The surface that this binder covers, on a glutaredoxin from Bacillota, is a patchwork of helix and loop. Greasy side chains, exposed backbone and a few charged groups lie close together, so an antibody needs different chemistry at different points. Glutaredoxins are small proteins that use cysteine chemistry to reduce disulfide bonds. Every structure and every outcome described here is computed, and no experiment stands behind any of them.

Target sequence: MKLELFGFETCPFCKVVRAEIAAQGRTDVTEYDIYKDDEAYNRLITVGGKEQCPCLFVDDKPLYESAEIIRFLKEHPQA

Starting design, an antibody Fv: VH: QVQLKESGPGLVAPSQSLSITCTVSGFSLSNHGVHWVRQPPGKGLEWLGVIWVSEPPLYNSALMSRLSINRDNSKSQVFLKLNSLQTDDTAIYYCARPVSIRLLRLAYWGQGTLVTVSA VL: DIQMTQSPASLSASVGETVTITCRASENIDGKLAWYQHKQGKSPQLLVYNSNNLAEGVPSRFSGSGSGTQFSLKINSLQPEDFGSYYCQHEESILFTFGGGTKLEIK

The two are predicted to dock like this:
Amino acid sequence: MKLELFGFETCPFCKVVRAEIAAQGRTDVTEYDIYKDDEAYNRLITVGGKEQCPCLFVDDKPLYESAEIIRFLKEHPQA
Amino acid sequence: QVQLKESGPGLVAPSQSLSITCTVSGFSLSNHGVHWVRQPPGKGLEWLGVIWVSEPPLYNSALMSRLSINRDNSKSQVFLKLNSLQTDDTAIYYCARPVSIRLLRLAYWGQGTLVTVSA
Amino acid sequence: DIQMTQSPASLSASVGETVTITCRASENIDGKLAWYQHKQGKSPQLLVYNSNNLAEGVPSRFSGSGSGTQFSLKINSLQPEDFGSYYCQHEESILFTFGGGTKLEIK
Repeated sequence: MKLELFGFETCPFCKVVRAEIAAQGRTDVTEYDIYKDDEAYNRLITVGGKEQCPCLFVDDKPLYESAEIIRFLKEHPQA
Repeated sequence: QVQLKESGPGLVAPSQSLSITCTVSGFSLSNHGVHWVRQPPGKGLEWLGVIWVSEPPLYNSALMSRLSINRDNSKSQVFLKLNSLQTDDTAIYYCARPVSIRLLRLAYWGQGTLVTVSA
Repeated sequence: DIQMTQSPASLSASVGETVTITCRASENIDGKLAWYQHKQGKSPQLLVYNSNNLAEGVPSRFSGSGSGTQFSLKINSLQPEDFGSYYCQHEESILFTFGGGTKLEIK
């Protein structure tokens, strides 16, 4: 399962998702910063479809809303 | 064309609640967040909060105990509510939209609505 | 939170003069600073973004400069329509931080 988290440093909702990742100690989430990476920003807009962070891509499919992302991570711990 | 328009009560008594509606056109609330900013008479701009596309609102910490922001995407409306009004809540209230989530500069502003809090 | 300090608070100038308004950030903001003009009875208007890029339709007599923590807005050859208030803002923070403003008045 490929997990890619799109966000930016100052986003409070991104911070709570990152805190969940840290609390689980997981190493299977690749993080992208849409402020620093133009390709990541373009993918968020064109594939994700919303001007909103955080977004977790699960096998290239977008999952929005920090609460939903956290619930997904809790339901799918790192193998 | 991106447009925002505020509609508010004009005059409100202290201790009551303020409700202002921002009606948007030329874009979808499903795609862009909306910010609220006010200017008290003789003072500078004060950011109040933002409602995001799919996240809970964020508020200025000085006002968060009294402030709520909601939306109705089907009506293209964003609502500001400020409780327990004081006379220093008198201001021109604006809604505004950034260019994008990565370009947070407020390029699109409503005309503003004056709210006077007076006995 | 990053604090934005503007100076001067007010400024009197004549048509044709050049004026400079400054803004200081409490932390390095990497040039992520916007300038707004706000005239009585009108909504604020974006003038400058990324510290030195003019917004669409803004006259070339306006220019922004600076980086790190120190920023300036310069208005060359002041026109009657330039009188009003000017605000800086850190544009990368989602908890928006405006400077205290500078009121530019006709002398």

The prefix H: marks the antibody's heavy chain and L: its light chain. Residues are numbered sequentially along each chain shown.

In the starting model, the second heavy-chain loop (CDR-H2) does much of the work. H:Trp52, H:Pro56 and H:Leu58 lie against target Phe13, while H:Glu55 reaches target Ser66 with side-chain hydrogen bonds. H:Ser54 uses its own backbone to hydrogen-bond target Gln52. In the third heavy-chain loop (CDR-H3), H:Ile101 sits among target Phe8, Glu51, Gln52 and Cys53, and H:Arg102 forms a salt bridge with target Asp38. From the light chain, L:Glu92 and L:Ile94 meet the target around Thr10, Tyr35, Phe8 and Pro12.

Each trial below changes the best design so far, which at first is the starting design. Before reading on from each set of mutations, try to guess the result.

Trial 1 combines H:N31K in CDR-H1, H:A107L in CDR-H3 and L:I94L in CDR-L3. The complex between the target and this variant is predicted to bind about as tightly as the best design so far, which stays unchanged. H:Asn31 only grazes target Gly49 and Glu51; H:Lys31 gains a backbone-to-backbone hydrogen bond with Glu51. Position H:107 has no steady target contact with either residue. L:Ile94 touches target Phe8 and Pro12, and L:Leu94 keeps both while adding Cys11. Isoleucine and leucine are similar in size and greasiness, which probably explains why this contact changes so little.

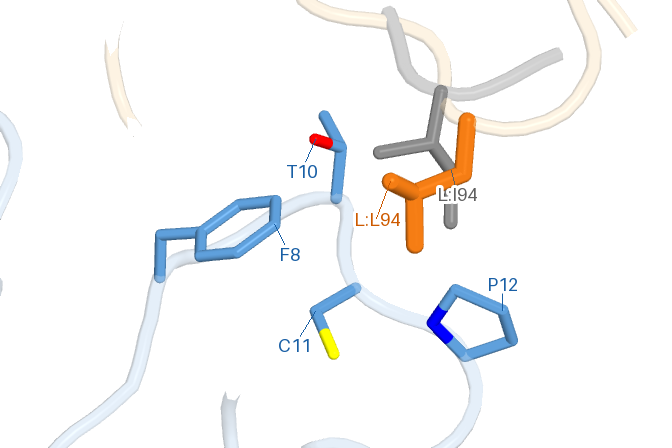
L:I94L beside target Phe8, Thr10, Cys11 and Pro12, with the old side chain in gray, the new one in orange and the target's residues in blue. The close-ups each come from a single predicted structure, whose polar contacts are dashed; the text goes by what most predictions agree on, which may be fewer bonds.

Trial 2 makes one mutation, H:S54E in CDR-H2. Against the target, the H:S54E variant is predicted to perform worse than the best design so far, so serine stays. H:Ser54 makes a backbone hydrogen bond to target Gln52 and rests against target Glu65. With glutamate, the model finds no placement it can trust, so the new contacts can't be read. A likely reason is charge: the mutation brings a negative side chain to a spot beside the target's own negative Glu65.

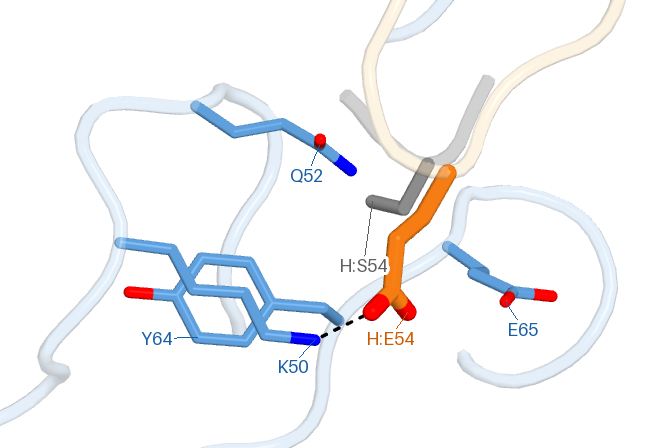
H:S54E near target Lys50, Gln52, Tyr64 and Glu65.

Trial 3 makes one mutation, H:R102I in CDR-H3. Summary for H:R102I: a predicted setback, and arginine is kept. H:Arg102 touches target Ile34, Tyr35 and Tyr41, hydrogen-bonds to the backbone of Ile34 and pairs its positive charge with target Asp38. H:Ile102 still touches the same three residues, but the hydrogen bond and the salt bridge are gone. Isoleucine has no charge to offer Asp38, and that loss probably accounts for the weaker prediction.

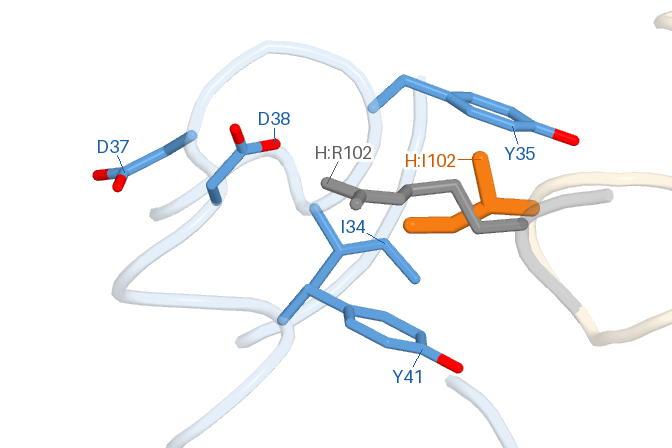
H:R102I near target Ile34, Tyr35, Asp37, Asp38 and Tyr41.

Trial 4 changes two neighbors in CDR-H2, H:V53W and H:S54F. The complex between the target and this double variant is predicted to bind far less tightly than the best design so far, and neither mutation is kept. H:Val53 lies against target Gln52, and H:Ser54 holds that same residue through its backbone while touching target Glu65. Neither new side chain has a dependable modelled position. Two large aromatic groups may simply be too bulky for this polar stretch, though the pair can't show which one does more harm.

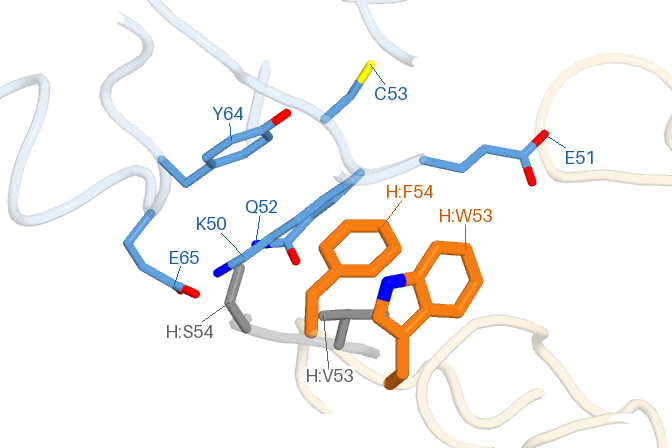
H:V53W and H:S54F near target Lys50, Glu51, Gln52, Cys53, Tyr64 and Glu65.

Trial 5 pairs H:S100K in CDR-H3 with L:E92D in CDR-L3. Against the target, this variant is predicted to perform worse than the best design so far, which is retained. H:Ser100 lightly brushes target Tyr41 and Glu51. L:Glu92 makes a backbone hydrogen bond to target Thr10 and rests against target Tyr35. Neither replacement can be placed with confidence. Aspartate keeps glutamate's charge but is shorter, so reduced reach toward Tyr35 is one possible cause; the lysine may matter just as much.

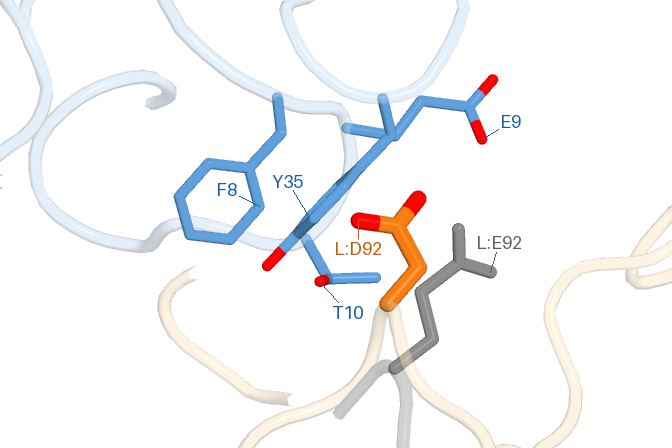
L:E92D near target Phe8, Glu9, Thr10 and Tyr35.

Trial 6 brings together H:E55V in CDR-H2, H:I101S in CDR-H3 and L:E92V in CDR-L3. Summary for this trio: a large predicted setback, with none of the three kept. H:Glu55 bonds to target Ser66 and touches Phe13 and Glu65. H:Ile101 fits against Phe8, Glu51, Gln52 and Cys53, with backbone hydrogen bonds to Tyr35 and Glu51. L:Glu92 contributes its Thr10 and Tyr35 contacts. The model is unsure of all three new residues. Valine can't make glutamate's side-chain hydrogen bonds, and serine offers much less greasy surface than isoleucine; either loss could contribute, but the trial doesn't separate them.

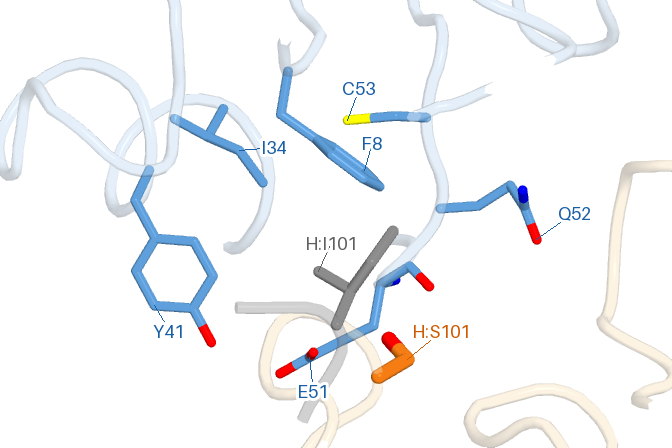
H:I101S, laid onto the earlier design's pose, near target Phe8, Ile34, Tyr41, Glu51, Gln52 and Cys53.

Trial 7 combines H:N31H in CDR-H1, H:E55P in CDR-H2 and H:S100T in CDR-H3. The complex between the target and this variant is predicted to bind far less tightly than the best design so far, which carries on unchanged. H:Asn31 and H:Ser100 make only light contact, whereas H:Glu55 holds target Ser66 and touches Phe13 and Glu65. No new residue has a reliable modelled position. Proline's side chain can't form hydrogen bonds, so the loss at H:55 is a reasonable suspect, though not an isolated one.

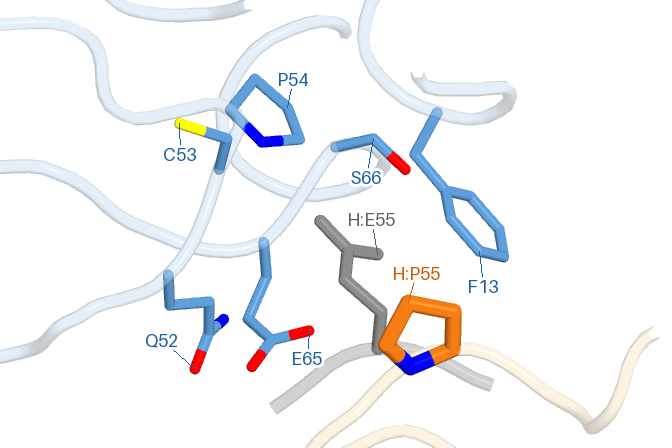
H:E55P near target Phe13, Gln52, Cys53, Pro54, Glu65 and Ser66.

Trial 8 pairs H:N31L in CDR-H1 with H:E55D in CDR-H2. Against the target, this variant is predicted to perform far worse than the best design so far, and both positions keep their earlier residues. H:Asn31 is a marginal contact; H:Glu55 is the one bonded to target Ser66. Both replacements are placed too uncertainly to interpret. Aspartate has the same charge as glutamate but a shorter side chain, so length may matter here as well as charge. H:N31L could also contribute.

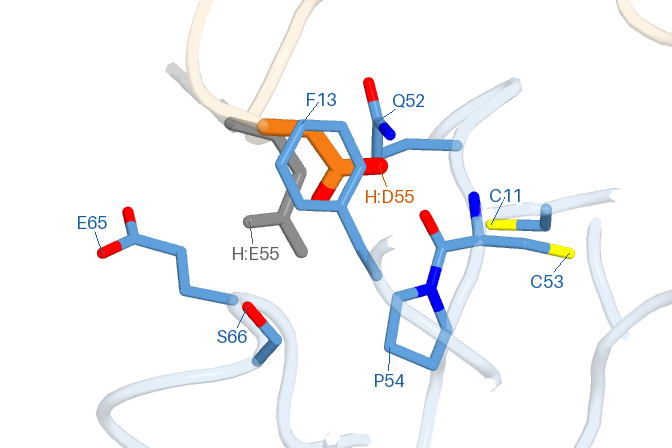
H:E55D, laid onto the earlier design's pose, near target Cys11, Phe13, Gln52, Cys53, Pro54, Glu65 and Ser66.

Trial 9 combines H:S30T in CDR-H1, H:S100N in CDR-H3 and L:S93N in CDR-L3. Summary for this trio: a predicted improvement, and all three mutations are carried forward. H:Ser100 only skims target Tyr41 and Glu51, while H:Asn100 forms a hydrogen bond to Tyr41. Positions H:30 and L:93 have no steady target contact before or after. Asparagine's polar amide suits a tyrosine partner, so the new bond is a plausible source of the gain, but the other two mutations came with it and can't be ruled out.

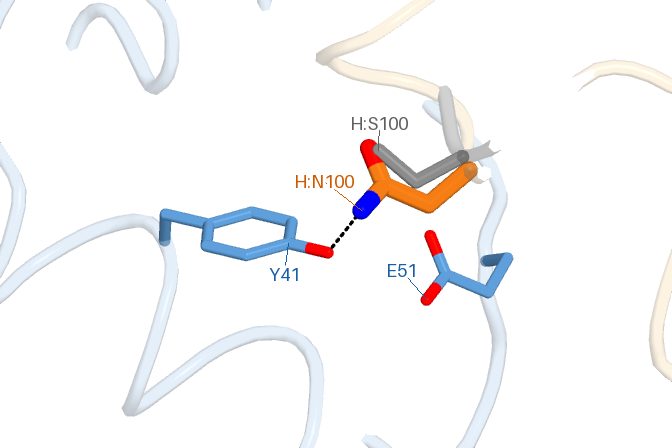
H:S100N near target Tyr41 and Glu51.

Trial 10 starts from that new design and adds H:N31K in CDR-H1, with H:W52Q and H:S54E in CDR-H2. The complex between the target and this variant is predicted to bind less tightly than the best design so far, so none of the three is kept. H:Lys31 gains hydrogen bonds to the backbone of target Gly49 and Glu51. H:Trp52 had rested against target Phe13; H:Gln52 makes only glancing contact there and with target Gln52 and Cys53. H:Glu54 keeps the backbone bond to target Gln52 and forms a salt bridge with target Lys50, yet the prediction still falls. One possible cost is negative charge gathering around target Glu65, which now has both H:Glu54 and H:Glu55 close by.

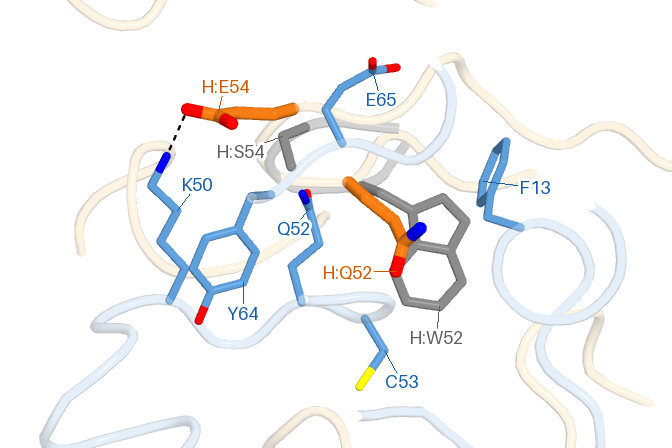
H:W52Q and H:S54E near target Phe13, Lys50, Gln52, Cys53, Tyr64 and Glu65.

Trial 11 pairs H:E55N in CDR-H2 with L:E92H in CDR-L3. Against the target, this variant is predicted to perform far worse than the best design so far, and both glutamates remain. H:Glu55 bonds to target Ser66 and touches Phe13, Gln52 and Glu65, while L:Glu92 lies against target Tyr35. The model can't settle either new side chain. Asparagine is polar but shorter than glutamate and uncharged, which may weaken the hold on Ser66. The histidine's share is unknown.

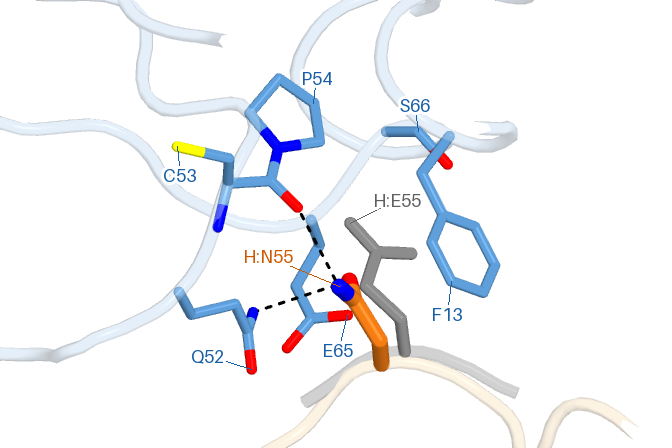
H:E55N near target Phe13, Gln52, Cys53, Pro54, Glu65 and Ser66.

Trial 12 makes one mutation, H:W52Q in CDR-H2. Summary for H:W52Q: a large predicted improvement, and glutamine is carried forward. H:Trp52 covers target Phe13; H:Gln52 instead lies against target Gln52, a match of polar with polar that may suit this spot better than a large aromatic ring. Nearby, H:Glu55 adds a backbone hydrogen bond to target Gln52 and H:Val53 touches target Glu51. Because this mutation stands alone here, the weaker result in Trial 10 more likely stems from its companions there.

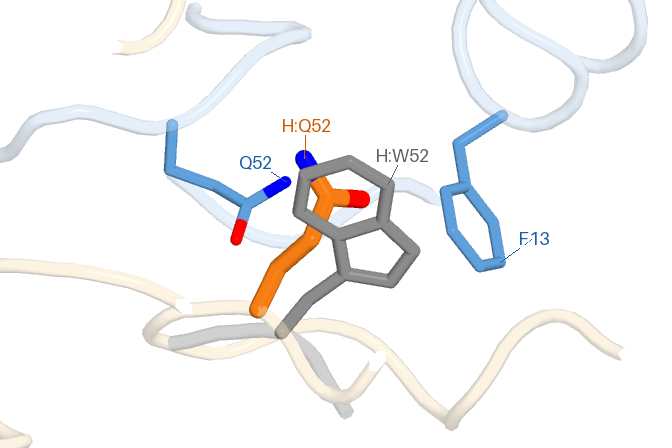
H:W52Q near target Phe13 and Gln52.

Trial 13 pairs H:I101R with H:L104I, both in CDR-H3. The complex between the target and this variant is predicted to bind far less tightly than the best design so far, which is left as it was. H:Ile101 nestles against target Phe8, Glu51, Gln52 and Cys53 and makes backbone bonds to Tyr35 and Glu51; H:Leu104 scarcely meets Tyr35. Neither new residue is confidently placed. A long, charged arginine is a poor replacement for a compact greasy side chain beside Phe8, which probably matters more than the mild change at H:104.

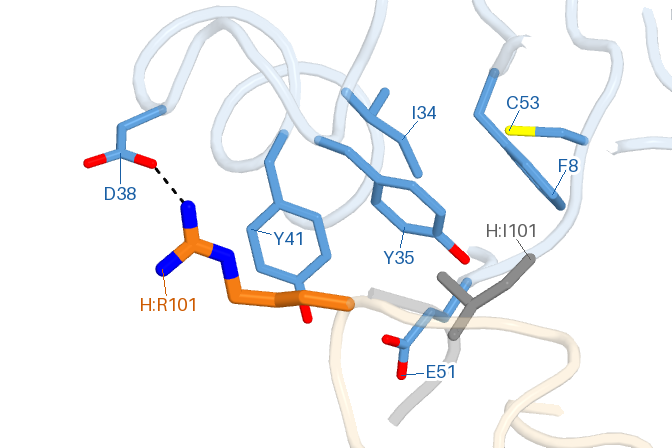
H:I101R near target Phe8, Ile34, Tyr35, Asp38, Tyr41, Glu51 and Cys53.

Trial 14 combines H:E55D in CDR-H2 with L:I94V and L:L95I in CDR-L3. Against the target, this variant is predicted to perform far worse than the best design so far, and all three mutations are dropped. H:Glu55 holds target Ser66, L:Ile94 touches Phe8 and makes a backbone bond to Thr10, and L:Leu95 rests on Pro12. None of the replacements has a trustworthy position. The light-chain changes swap one greasy residue for another, so the shortened acid at H:55 is the likelier problem, though this remains an inference.

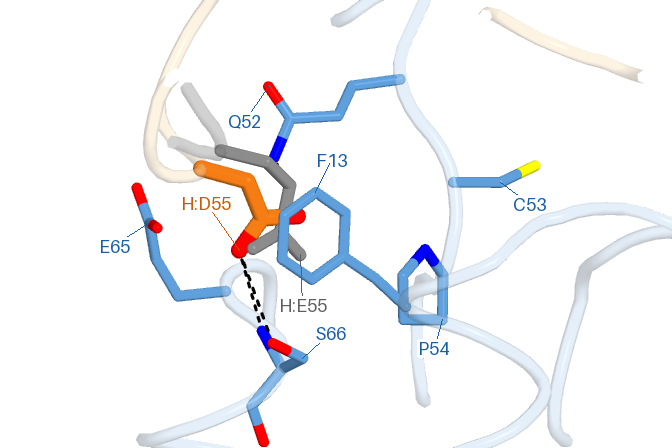
H:E55D near target Phe13, Gln52, Cys53, Pro54, Glu65 and Ser66.

Trial 15 pairs H:L103E in CDR-H3 with L:E92Y in CDR-L3. Summary for this pair: a predicted improvement, and both mutations are carried forward. Position H:103 has no steady target contact with either residue. L:Glu92 bonds to target Thr10 through its backbone and touches Tyr35; L:Tyr92 keeps the bond and rests against Thr10 instead. L:Ile94 regains Pro12, but some heavy-chain contacts disappear, including the backbone bond from H:Glu55 to target Gln52. These mixed changes don't clearly explain the gain, and the two mutations can't be credited separately.

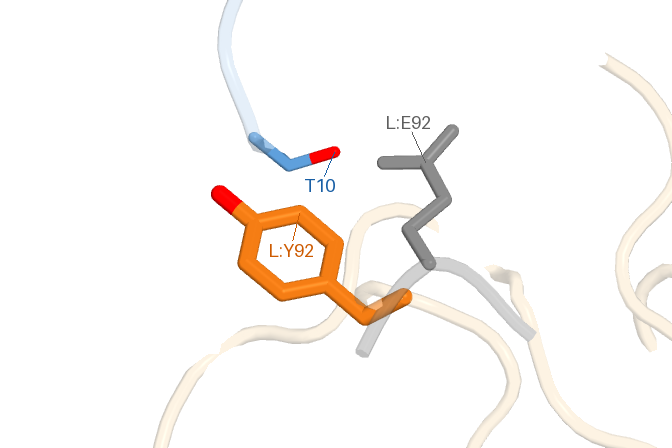
L:E92Y near target Thr10, with the old binder laid onto the new pose.

The result of Trial 15 is the best design overall, predicted to bind far more tightly than the starting design through a confidently modelled interface. It carries H:S30T, H:W52Q, H:S100N, H:L103E, L:E92Y and L:S93N.

Final design: VH: QVQLKESGPGLVAPSQSLSITCTVSGFSLTNHGVHWVRQPPGKGLEWLGVIQVSEPPLYNSALMSRLSINRDNSKSQVFLKLNSLQTDDTAIYYCARPVNIRELRLAYWGQGTLVTVSA VL: DIQMTQSPASLSASVGETVTITCRASENIDGKLAWYQHKQGKSPQLLVYNSNNLAEGVPSRFSGSGSGTQFSLKINSLQPEDFGSYYCQHEYNILFTFGGGTKLEIK

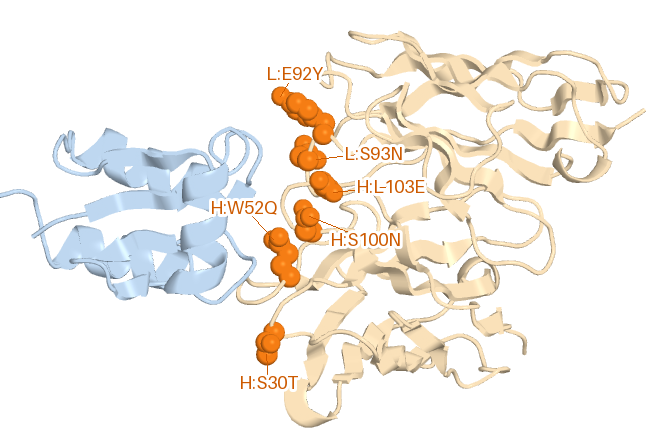
The whole final complex, with the target in pale blue, the binder in pale orange and the side chains that differ from the start as orange spheres.

What does this target want from a binder? At H:55, the predictions favor glutamate, long enough and acidic enough to hold target Ser66. Valine, proline, aspartate and asparagine all appear in much weaker variants, although always with other mutations. At H:102, they favor a positively charged arginine to pair with target Asp38, and the isoleucine trial tests that position alone. At H:101, they favor a compact greasy residue beside target Phe8; serine and arginine both appear in far weaker combinations.

Around target Gln52, the predictions favor modest side chains: glutamine at H:52, supported by a trial of its own, with valine at H:53 and serine at H:54. Large aromatics at H:53 and H:54 are best avoided, as is extra negative charge at H:54, even when it can reach target Lys50. H:Pro56 and H:Leu58 cover target Phe13 throughout, but no trial tests them.

At H:100, asparagine is favored for its bond to target Tyr41. On the light chain, a greasy residue at L:94 suits target Pro12, and tyrosine at L:92 looks promising beside Thr10, though its benefit isn't separated from that of H:L103E. The broader lesson is to match each patch with its own chemistry, and not to assume that one added contact will improve the whole interface.